# Shaping a minibinder against ArsD

Our target is ArsD, the arsenical resistance operon trans-acting repressor, from Eubacteriales. The sequence we use may be one domain of the protein.

Target sequence: MGQKLIEIFNLEQAGDQSSKGSCCQSNCGCGSTQSLTIDELVTRFTEKYNRDTEIKVYDITNNNKKEFIDKLNTVFTNNKEKLQISEPNLDFILSKVCPLITVDGRIIGVKTYPDEEELYDAVMTGKKIPTKPNCC

Starting minibinder: QSLQELLKKAKGEKRIVVIQLIYLLQFLRRWRREAGEGEEAEEAEEKEEREIVSFAQDYLSSQ

The predicted pose of the binder on its target:
Amino acid sequence: MGQKLIEIFNLEQAGDQSSKGSCCQSNCGCGSTQSLTIDELVTRFTEKYNRDTEIKVYDITNNNKKEFIDKLNTVFTNNKEKLQISEPNLDFILSKVCPLITVDGRIIGVKTYPDEEELYDAVMTGKKIPTKPNCC
Amino acid sequence: QSLQELLKKAKGEKRIVVIQLIYLLQFLRRWRREAGEGEEAEEAEEKEEREIVSFAQDYLSSQ
Repeated sequence: MGQKLIEIFNLEQAGDQSSKGSCCQSNCGCGSTQSLTIDELVTRFTEKYNRDTEIKVYDITNNNKKEFIDKLNTVFTNNKEKLQISEPNLDFILSKVCPLITVDGRIIGVKTYPDEEELYDAVMTGKKIPTKPNCC
Repeated sequence: QSLQELLKKAKGEKRIVVIQLIYLLQFLRRWRREAGEGEEAEEAEEKEEREIVSFAQDYLSSQ
């Protein structure tokens, strides 16, 4: 029907748990307003905008690694990008592009943690979300 | 120590990996431009390029 499919390619291991130190202590950690985790985003988005959209989150695991890579490479090909991920550069490239967000196969976000309003606006307008890596 | 210089040194399967790293850098730069990040992104782009080059150097050195 007219439903939009949002797909999020997520890398849990690249989460914001960097042990480099001090940047989380005073600003980032205390003020969760800087970015949502993907789980929090999906929860808030679903509660607020549950009518015309469907969200699927793909988390890479050892059991689904090939399928995850194949889906993501198809996204790049369909978006006219030459980049193709394979095992030797997998972890590195994923750390640079994930979370990657598509709407009906079109890339709208790269290495970004939007809030639910930013995501909805991008989904409905086709607008691209700026890169927003997690703090810390 | 650019990716193009590293590509000239790479052979076989290692060359393919370096080519994909070049495509990665091009993709990230284009994305930032298209998403309206322009001027603000210069410091991040420089850091990303350094990290990509470093990964490529380490990969080519692994034998």

The site combines helical residues, including Phe76, Pro88, Phe92, Ile93, Lys96 and Val97, with a strand from Ile107 to Val110 and loops carrying Glu81 and Lys128. The binder meets it mainly through its second and third helices. Our binder has 63 residues, so any higher number belongs to the target.

All structures and binding changes here are computed predictions, unconfirmed by experiment. We compare each candidate with the baseline, the best design so far.

## Y23Q and F27K

We begin on binder helix 2. Tyr23 rests against target Lys82 and Leu83, while Phe27 sits among Phe76, Glu81, Val97, Ile107 and Val110. We substitute glutamine and lysine.

The predicted effect is negative, so we keep the starting design. Lys27 forms a salt bridge with Glu81 but gives up the hydrophobic contacts, and Gln23 only grazes its neighbours. Lost packing probably outweighs the new charge pair, though we cannot divide the blame.

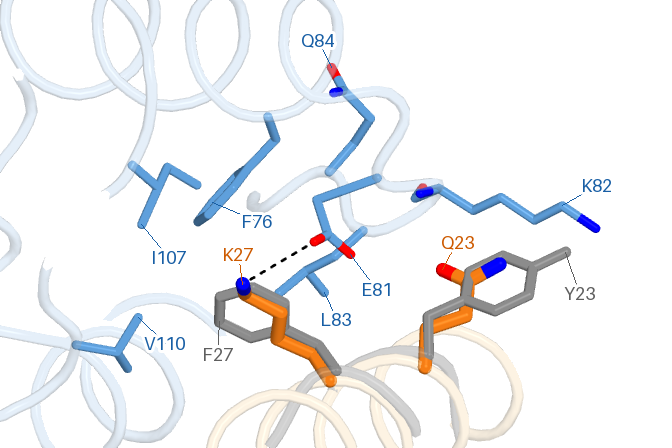
F27K and Y23Q near target Phe76, Glu81, Lys82 and Leu83, with old side chains in gray, new ones in orange and target residues in blue. The close-ups each come from a single predicted structure, whose polar contacts are dashed; the discussion ignores those that don't recur across predictions.

## E34D and F55W

Binder Glu34 pairs with target Lys128, and Phe55, on helix 3, lies against Asn89 and Phe92. This candidate shortens the acid and enlarges the ring.

Predicted binding is about the same, and neither mutation is kept. Asp34 preserves the salt bridge, while Trp55 also reaches Pro88. Either both changes matter little or they offset each other.

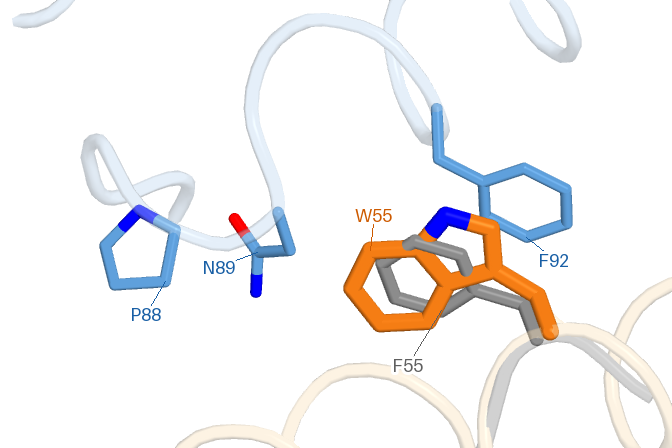
F55W beside target Pro88, Asn89 and Phe92.

## K47R and E48D

Neither Lys47 nor Glu48, on binder helix 3, holds a lasting contact with the target. Both replacements preserve charge.

Here the predicted effect is positive, and this candidate becomes the baseline. Asp48 makes a salt bridge with target Lys96, while Arg47 just brushes Asn134. The bridge is the likelier explanation, perhaps because the shorter acid places its charge better, but neither mutation is tested alone.

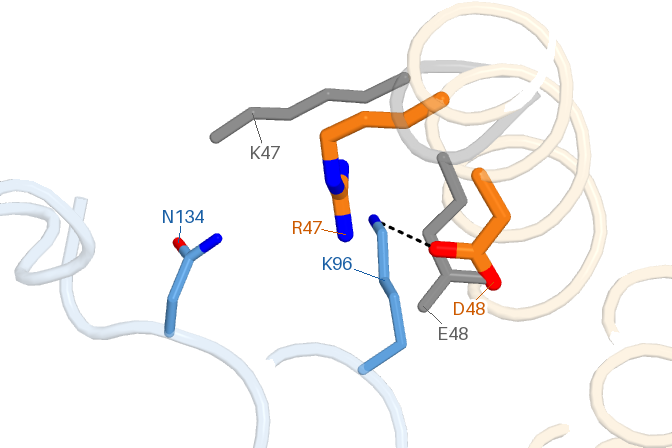
E48D and K47R with target Lys96 and Asn134.

## F27W and L28W

Back on helix 2, Phe27 occupies its largely hydrophobic patch and Leu28 touches target Lys96. Both become tryptophan.

The predicted effect is strongly negative, and the baseline stands. Trp27 reaches Leu83 and Leu100 but leaves Ile107, and Trp28 hydrogen-bonds to the Lys96 backbone. Meanwhile binder Asp48 loses its bridge to Lys96, and Glu37 loses contact with Pro130. The added bulk may disturb the surrounding fit.

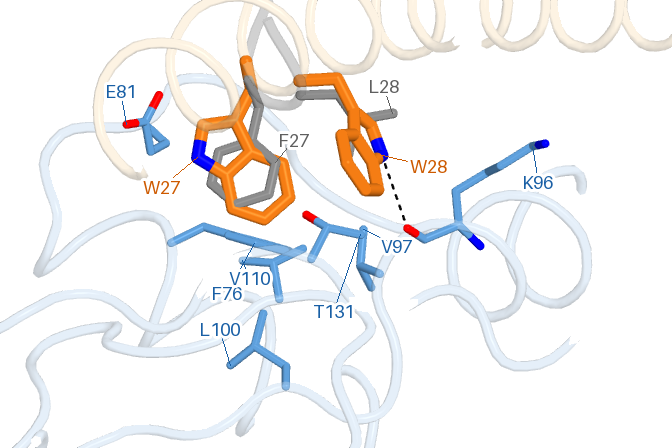
F27W and L28W among target Phe76, Glu81, Lys96, Val97 and Leu100.

## V17F and L28F

Now phenylalanine replaces both Val17, which meets target Pro88 from helix 2, and Leu28, which leans on Lys96.

The prediction is essentially neutral, so we carry neither forward. Phe17 stays on Pro88 and Phe28 adds Val97. However, binder Leu21, Leu24 and Phe27 lose touch with Phe92, Lys96 and Val97, respectively. Packing seems to be redistributed with no net benefit.

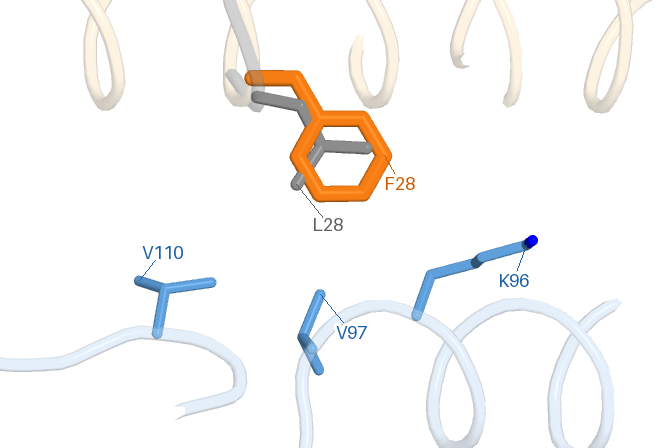
L28F near target Lys96, Val97 and Val110.

## E51D and I52L

On helix 3, Glu51 forms a salt bridge with target Lys96, and Ile52 contacts Phe92. We shorten the first and move the branch point of the second.

This pair has a negative predicted effect and is dropped. Yet Asp51 keeps the bridge and adds Phe92, which Leu52 also still touches. The contacts do not explain the loss.

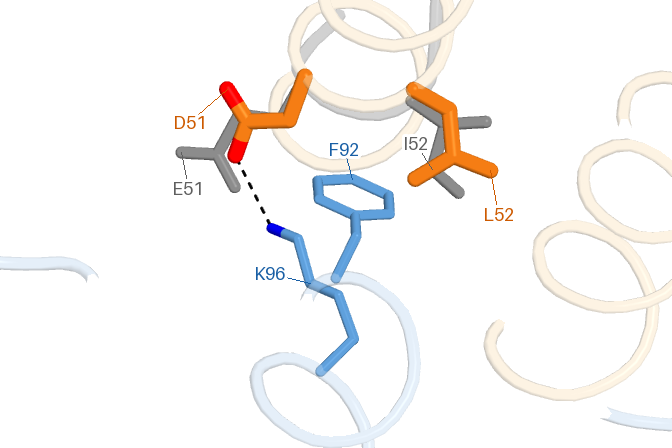
E51D and I52L facing target Phe92 and Lys96.

## Q20D and R47Q

Gln20, on helix 2, hydrogen-bonds to the backbone of target Gln84, while Arg47 has only its glancing contact with Asn134. They become aspartate and glutamine.

Predicted binding hardly moves, and the baseline is unchanged. Asp20 retains the backbone bond, and Gln47 has no persistent partner. This suggests that a shorter polar residue can serve at position 20, and that the arginine's contact is worth little.

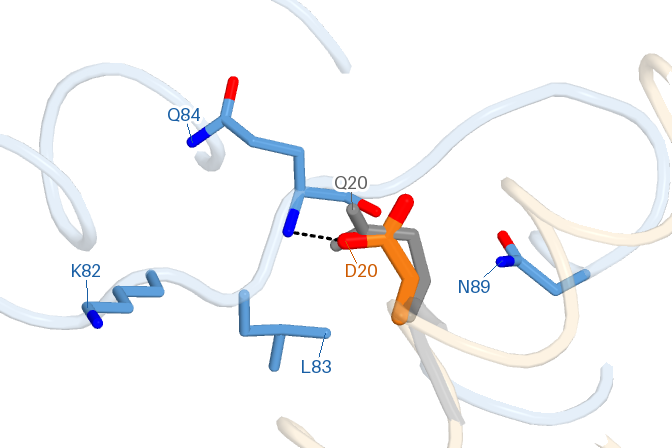
Q20D near target Lys82, Leu83, Gln84 and Asn89.

## L24F and R32E

Leu24 projects from helix 2 toward target Leu83, Phe92, Ile93 and Lys96. Farther along, Arg32 touches Thr131. We enlarge the leucine and reverse the arginine's charge.

The predicted effect is neutral, and both are set aside. Phe24 adds Val97, but binder Phe27 loses that same partner. Glu32 leaves the target, and binder Glu37 sheds some of its hold on Pro130 and Thr131. Gains and losses plausibly cancel.

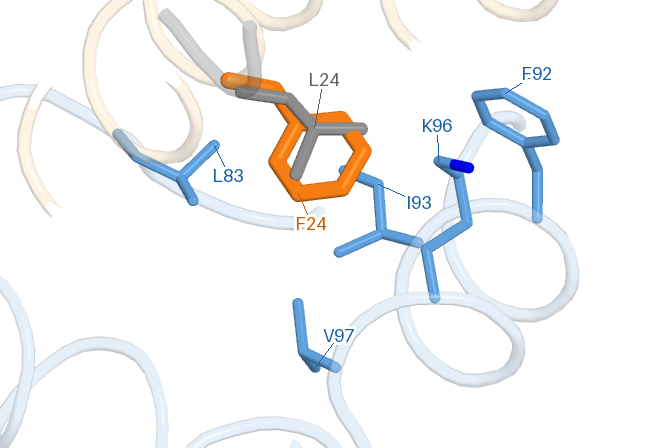
L24F among target Leu83, Phe92, Ile93, Lys96 and Val97.

## F27E and I52M

This candidate puts glutamate in place of Phe27, whose partners include target Phe76, Val97 and Val110, and methionine in place of Ile52, next to Phe92.

The predicted effect comes out negative, so the baseline holds. Met52 still meets Phe92, but Glu27 loses the hydrophobic contacts and sits close to the like charge of target Glu81. Position 27 is the likely culprit, since candidates with either charge there have now fallen behind.

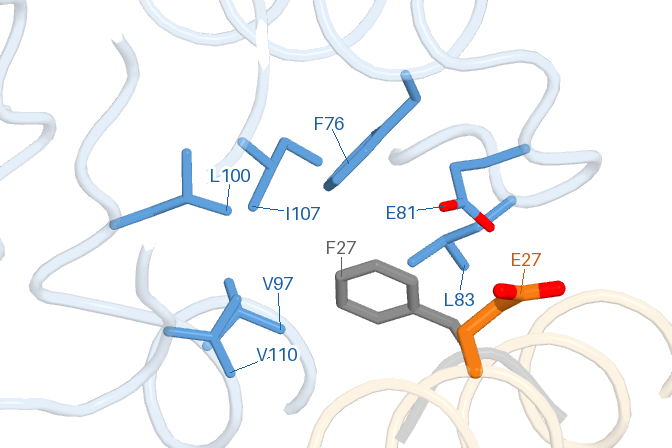
F27E near target Phe76, Glu81, Val97, Ile107 and Val110.

## I52M and F55W

Next we combine two mutations we have seen with other partners. In the baseline, Ile52 and Phe55 both lie against target Phe92, and Phe55 also meets Asn89.

Together they have a positive predicted effect, and both join the baseline. Met52 keeps Phe92, and Trp55 extends to Pro88. Binder Val17 gains packing and a backbone hydrogen bond with Asn89, while Glu51 reaches Phe92. A flexible methionine may help the larger ring settle, but F55W was earlier part of a neutral candidate, so we credit the pair.

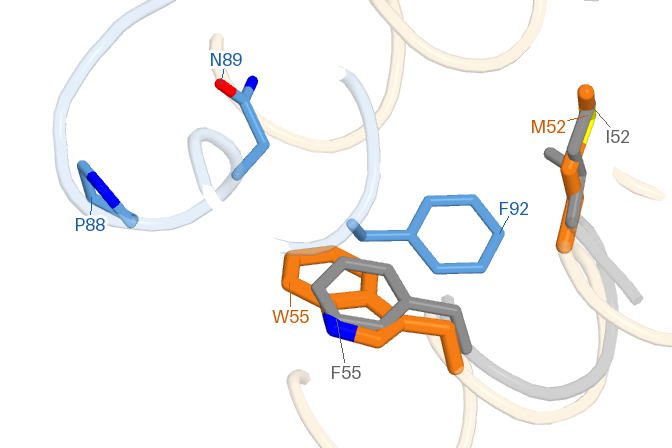
F55W and I52M against target Pro88, Asn89 and Phe92.

## D48I and E51K

Binder Asp48 and Glu51 both form salt bridges with target Lys96. One becomes hydrophobic and the other basic.

We get a large negative predicted effect and discard the pair. Ile48 makes no stable contact, and Lys51, though still on Phe92, puts a positive charge beside Lys96. Val17 also loses its backbone bond to Asn89. Trading attraction for repulsion probably explains much of the drop.

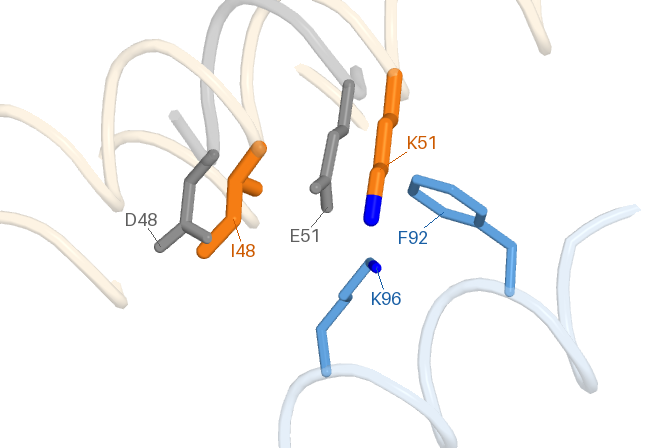
E51K and D48I with target Phe92 and Lys96.

## V17L and Y23I

Binder Val17 now contacts target Pro88 and Asn89, and Tyr23 lies along Lys82 and Leu83. We try leucine and isoleucine.

The predicted effect is sharply negative, and neither survives. Leu17 only skims its partners and lacks the backbone bond to Asn89, while Ile23 retains the tyrosine's neighbours. A poorer fit at position 17 is plausible, but the missing ring may matter too, as both candidates replacing Tyr23 have lost ground.

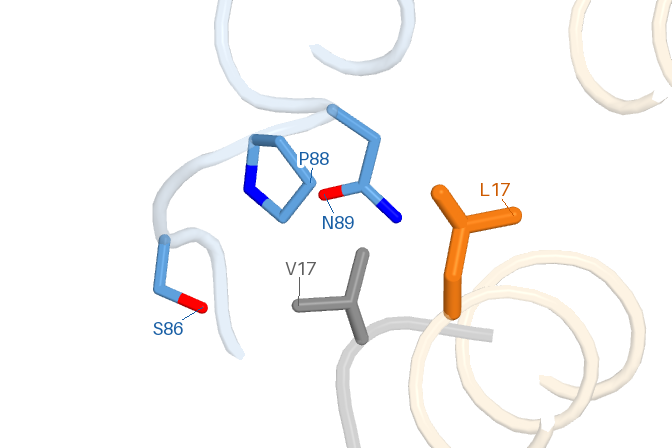
V17L beside target Ser86, Pro88 and Asn89.

## Q20N and L21I

On helix 2, Gln20 holds the backbone of target Gln84, and Leu21 touches Phe92. We shorten the amide and swap leucine for its isomer.

The predicted effect is positive, giving us a new baseline with both mutations. Asn20 preserves the Gln84 contacts, and Ile21 meets Ile93 as well as Phe92. Branching nearer the backbone may suit this hydrophobic surface, although the asparagine could also contribute.

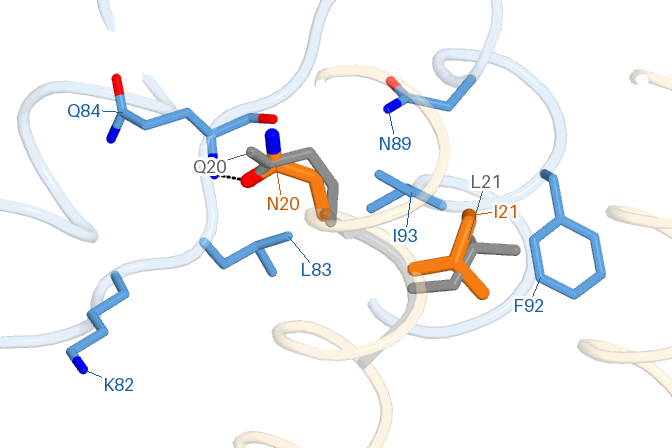
Q20N and L21I near target Gln84, Asn89, Phe92 and Ile93.

## W31Y and E51D

Trp31, on helix 2, covers the target strand from Ile107 to Val110 and touches Lys128. It becomes tyrosine, while Glu51, the partner of Lys96 and Phe92, becomes aspartate.

There is no appreciable predicted change, so we keep the baseline. Tyr31 retains the packing, adds Thr131 and hydrogen-bonds to the backbones of Ile108, Gly109 and Ile129. Asp51 maintains the salt bridge. The new bonds may merely repay the cost of taking polar groups out of water, or the mutations may offset each other.

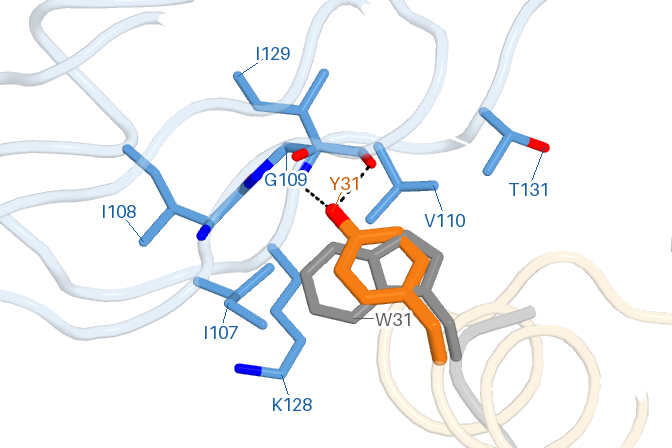
W31Y against target Ile107 to Val110, Lys128, Ile129 and Thr131.

## L24R and D48N

Binder Leu24 nestles among target Leu83, Phe92, Ile93 and Lys96, and Asp48 pairs with that lysine. This candidate adds a positive charge at the first position and neutralizes the second.

The predicted effect is strongly negative, and the baseline remains. Arg24 keeps those neighbours, adds Val97 and bonds to the Phe92 backbone, but Asn48 loses the salt bridge and scarcely reaches Lys96. Both the lost bridge and a charge in greasy surroundings are likely costs.

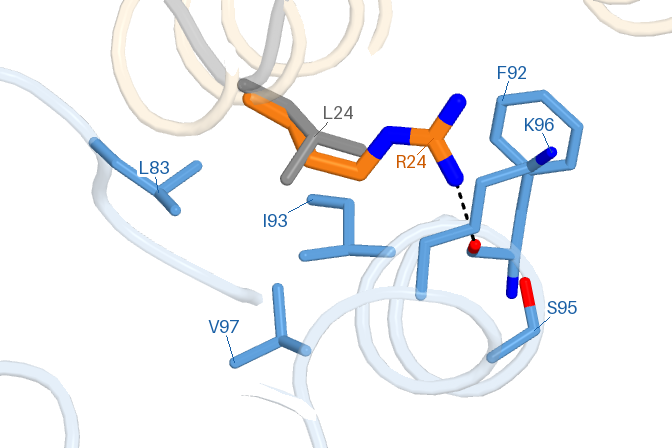
L24R among target Leu83, Phe92, Ile93, Lys96 and Val97.

## W31Y and Q57R

Tyrosine again replaces Trp31 over the target strand. Alongside it, arginine replaces Gln57, a helix 3 residue with no regular target contact.

The predicted effect is negligible, and neither is adopted. Tyr31 makes the same backbone bonds as before, and Arg57 finds no partner. Seeing this with different companions suggests that tyrosine and tryptophan serve about equally well here.

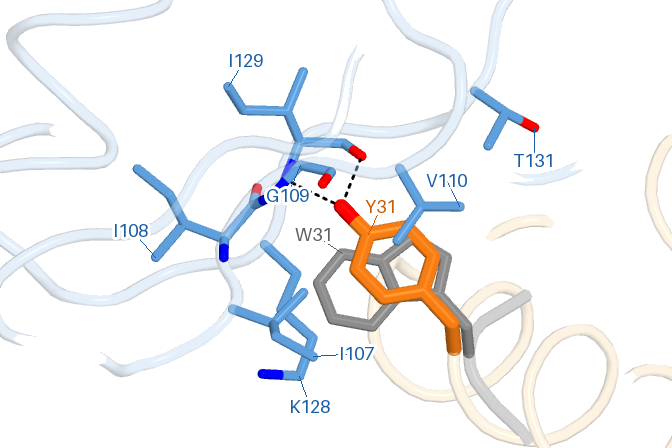
W31Y with target Ile108, Gly109, Lys128 and Ile129.

## The resulting design: Q20N, L21I, K47R, E48D, I52M and F55W

Our best design carries these six mutations, and their combined predicted effect relative to the start is strongly positive. Its interface is modelled with confidence.

Final sequence: QSLQELLKKAKGEKRIVVINIIYLLQFLRRWRREAGEGEEAEEAEERDEREMVSWAQDYLSSQ

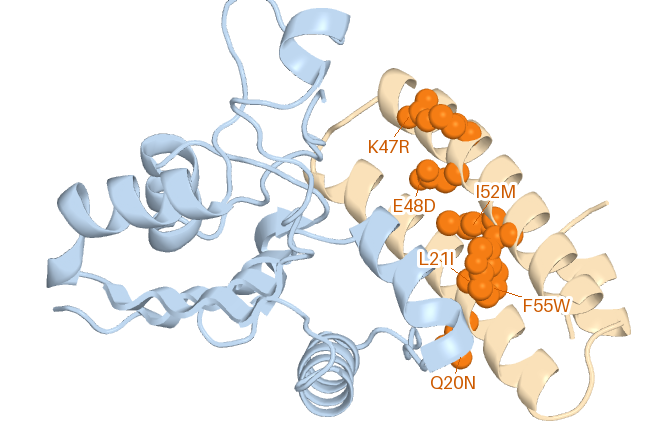
The final complex, with the target in pale blue, the binder in pale orange and side chains that differ from the start as orange spheres.

So what does ArsD want from a binder? The predictions favor a hydrophobic face on helix 2: Ile21 and Leu24 against target Phe92 and Ile93, Phe27 by Phe76 and Val110, and tryptophan or tyrosine at position 31 over the strand. Around that face, they favor keeping Val17 by Pro88 and Asn89, Tyr23 along Lys82 and Leu83, and a polar residue such as Asn20 at the Gln84 backbone.

On helix 3, they favor acids at positions 48 and 51 facing target Lys96, and Met52 together with Trp55 around Phe92. Binder Arg30, Glu34, Glu37 and Tyr59 complete the modelled interface at Glu81, Lys128, Thr131 and Pro88, respectively, though their individual importance is untested.

The predictions argue against charge at positions 24 and 27, paired tryptophans at 27 and 28, and removing the acids beside Lys96. Because the mutations come in pairs, each of these preferences is an inference, but overall the predictions favor modest changes of shape that preserve both the hydrophobic packing and the charge pairs.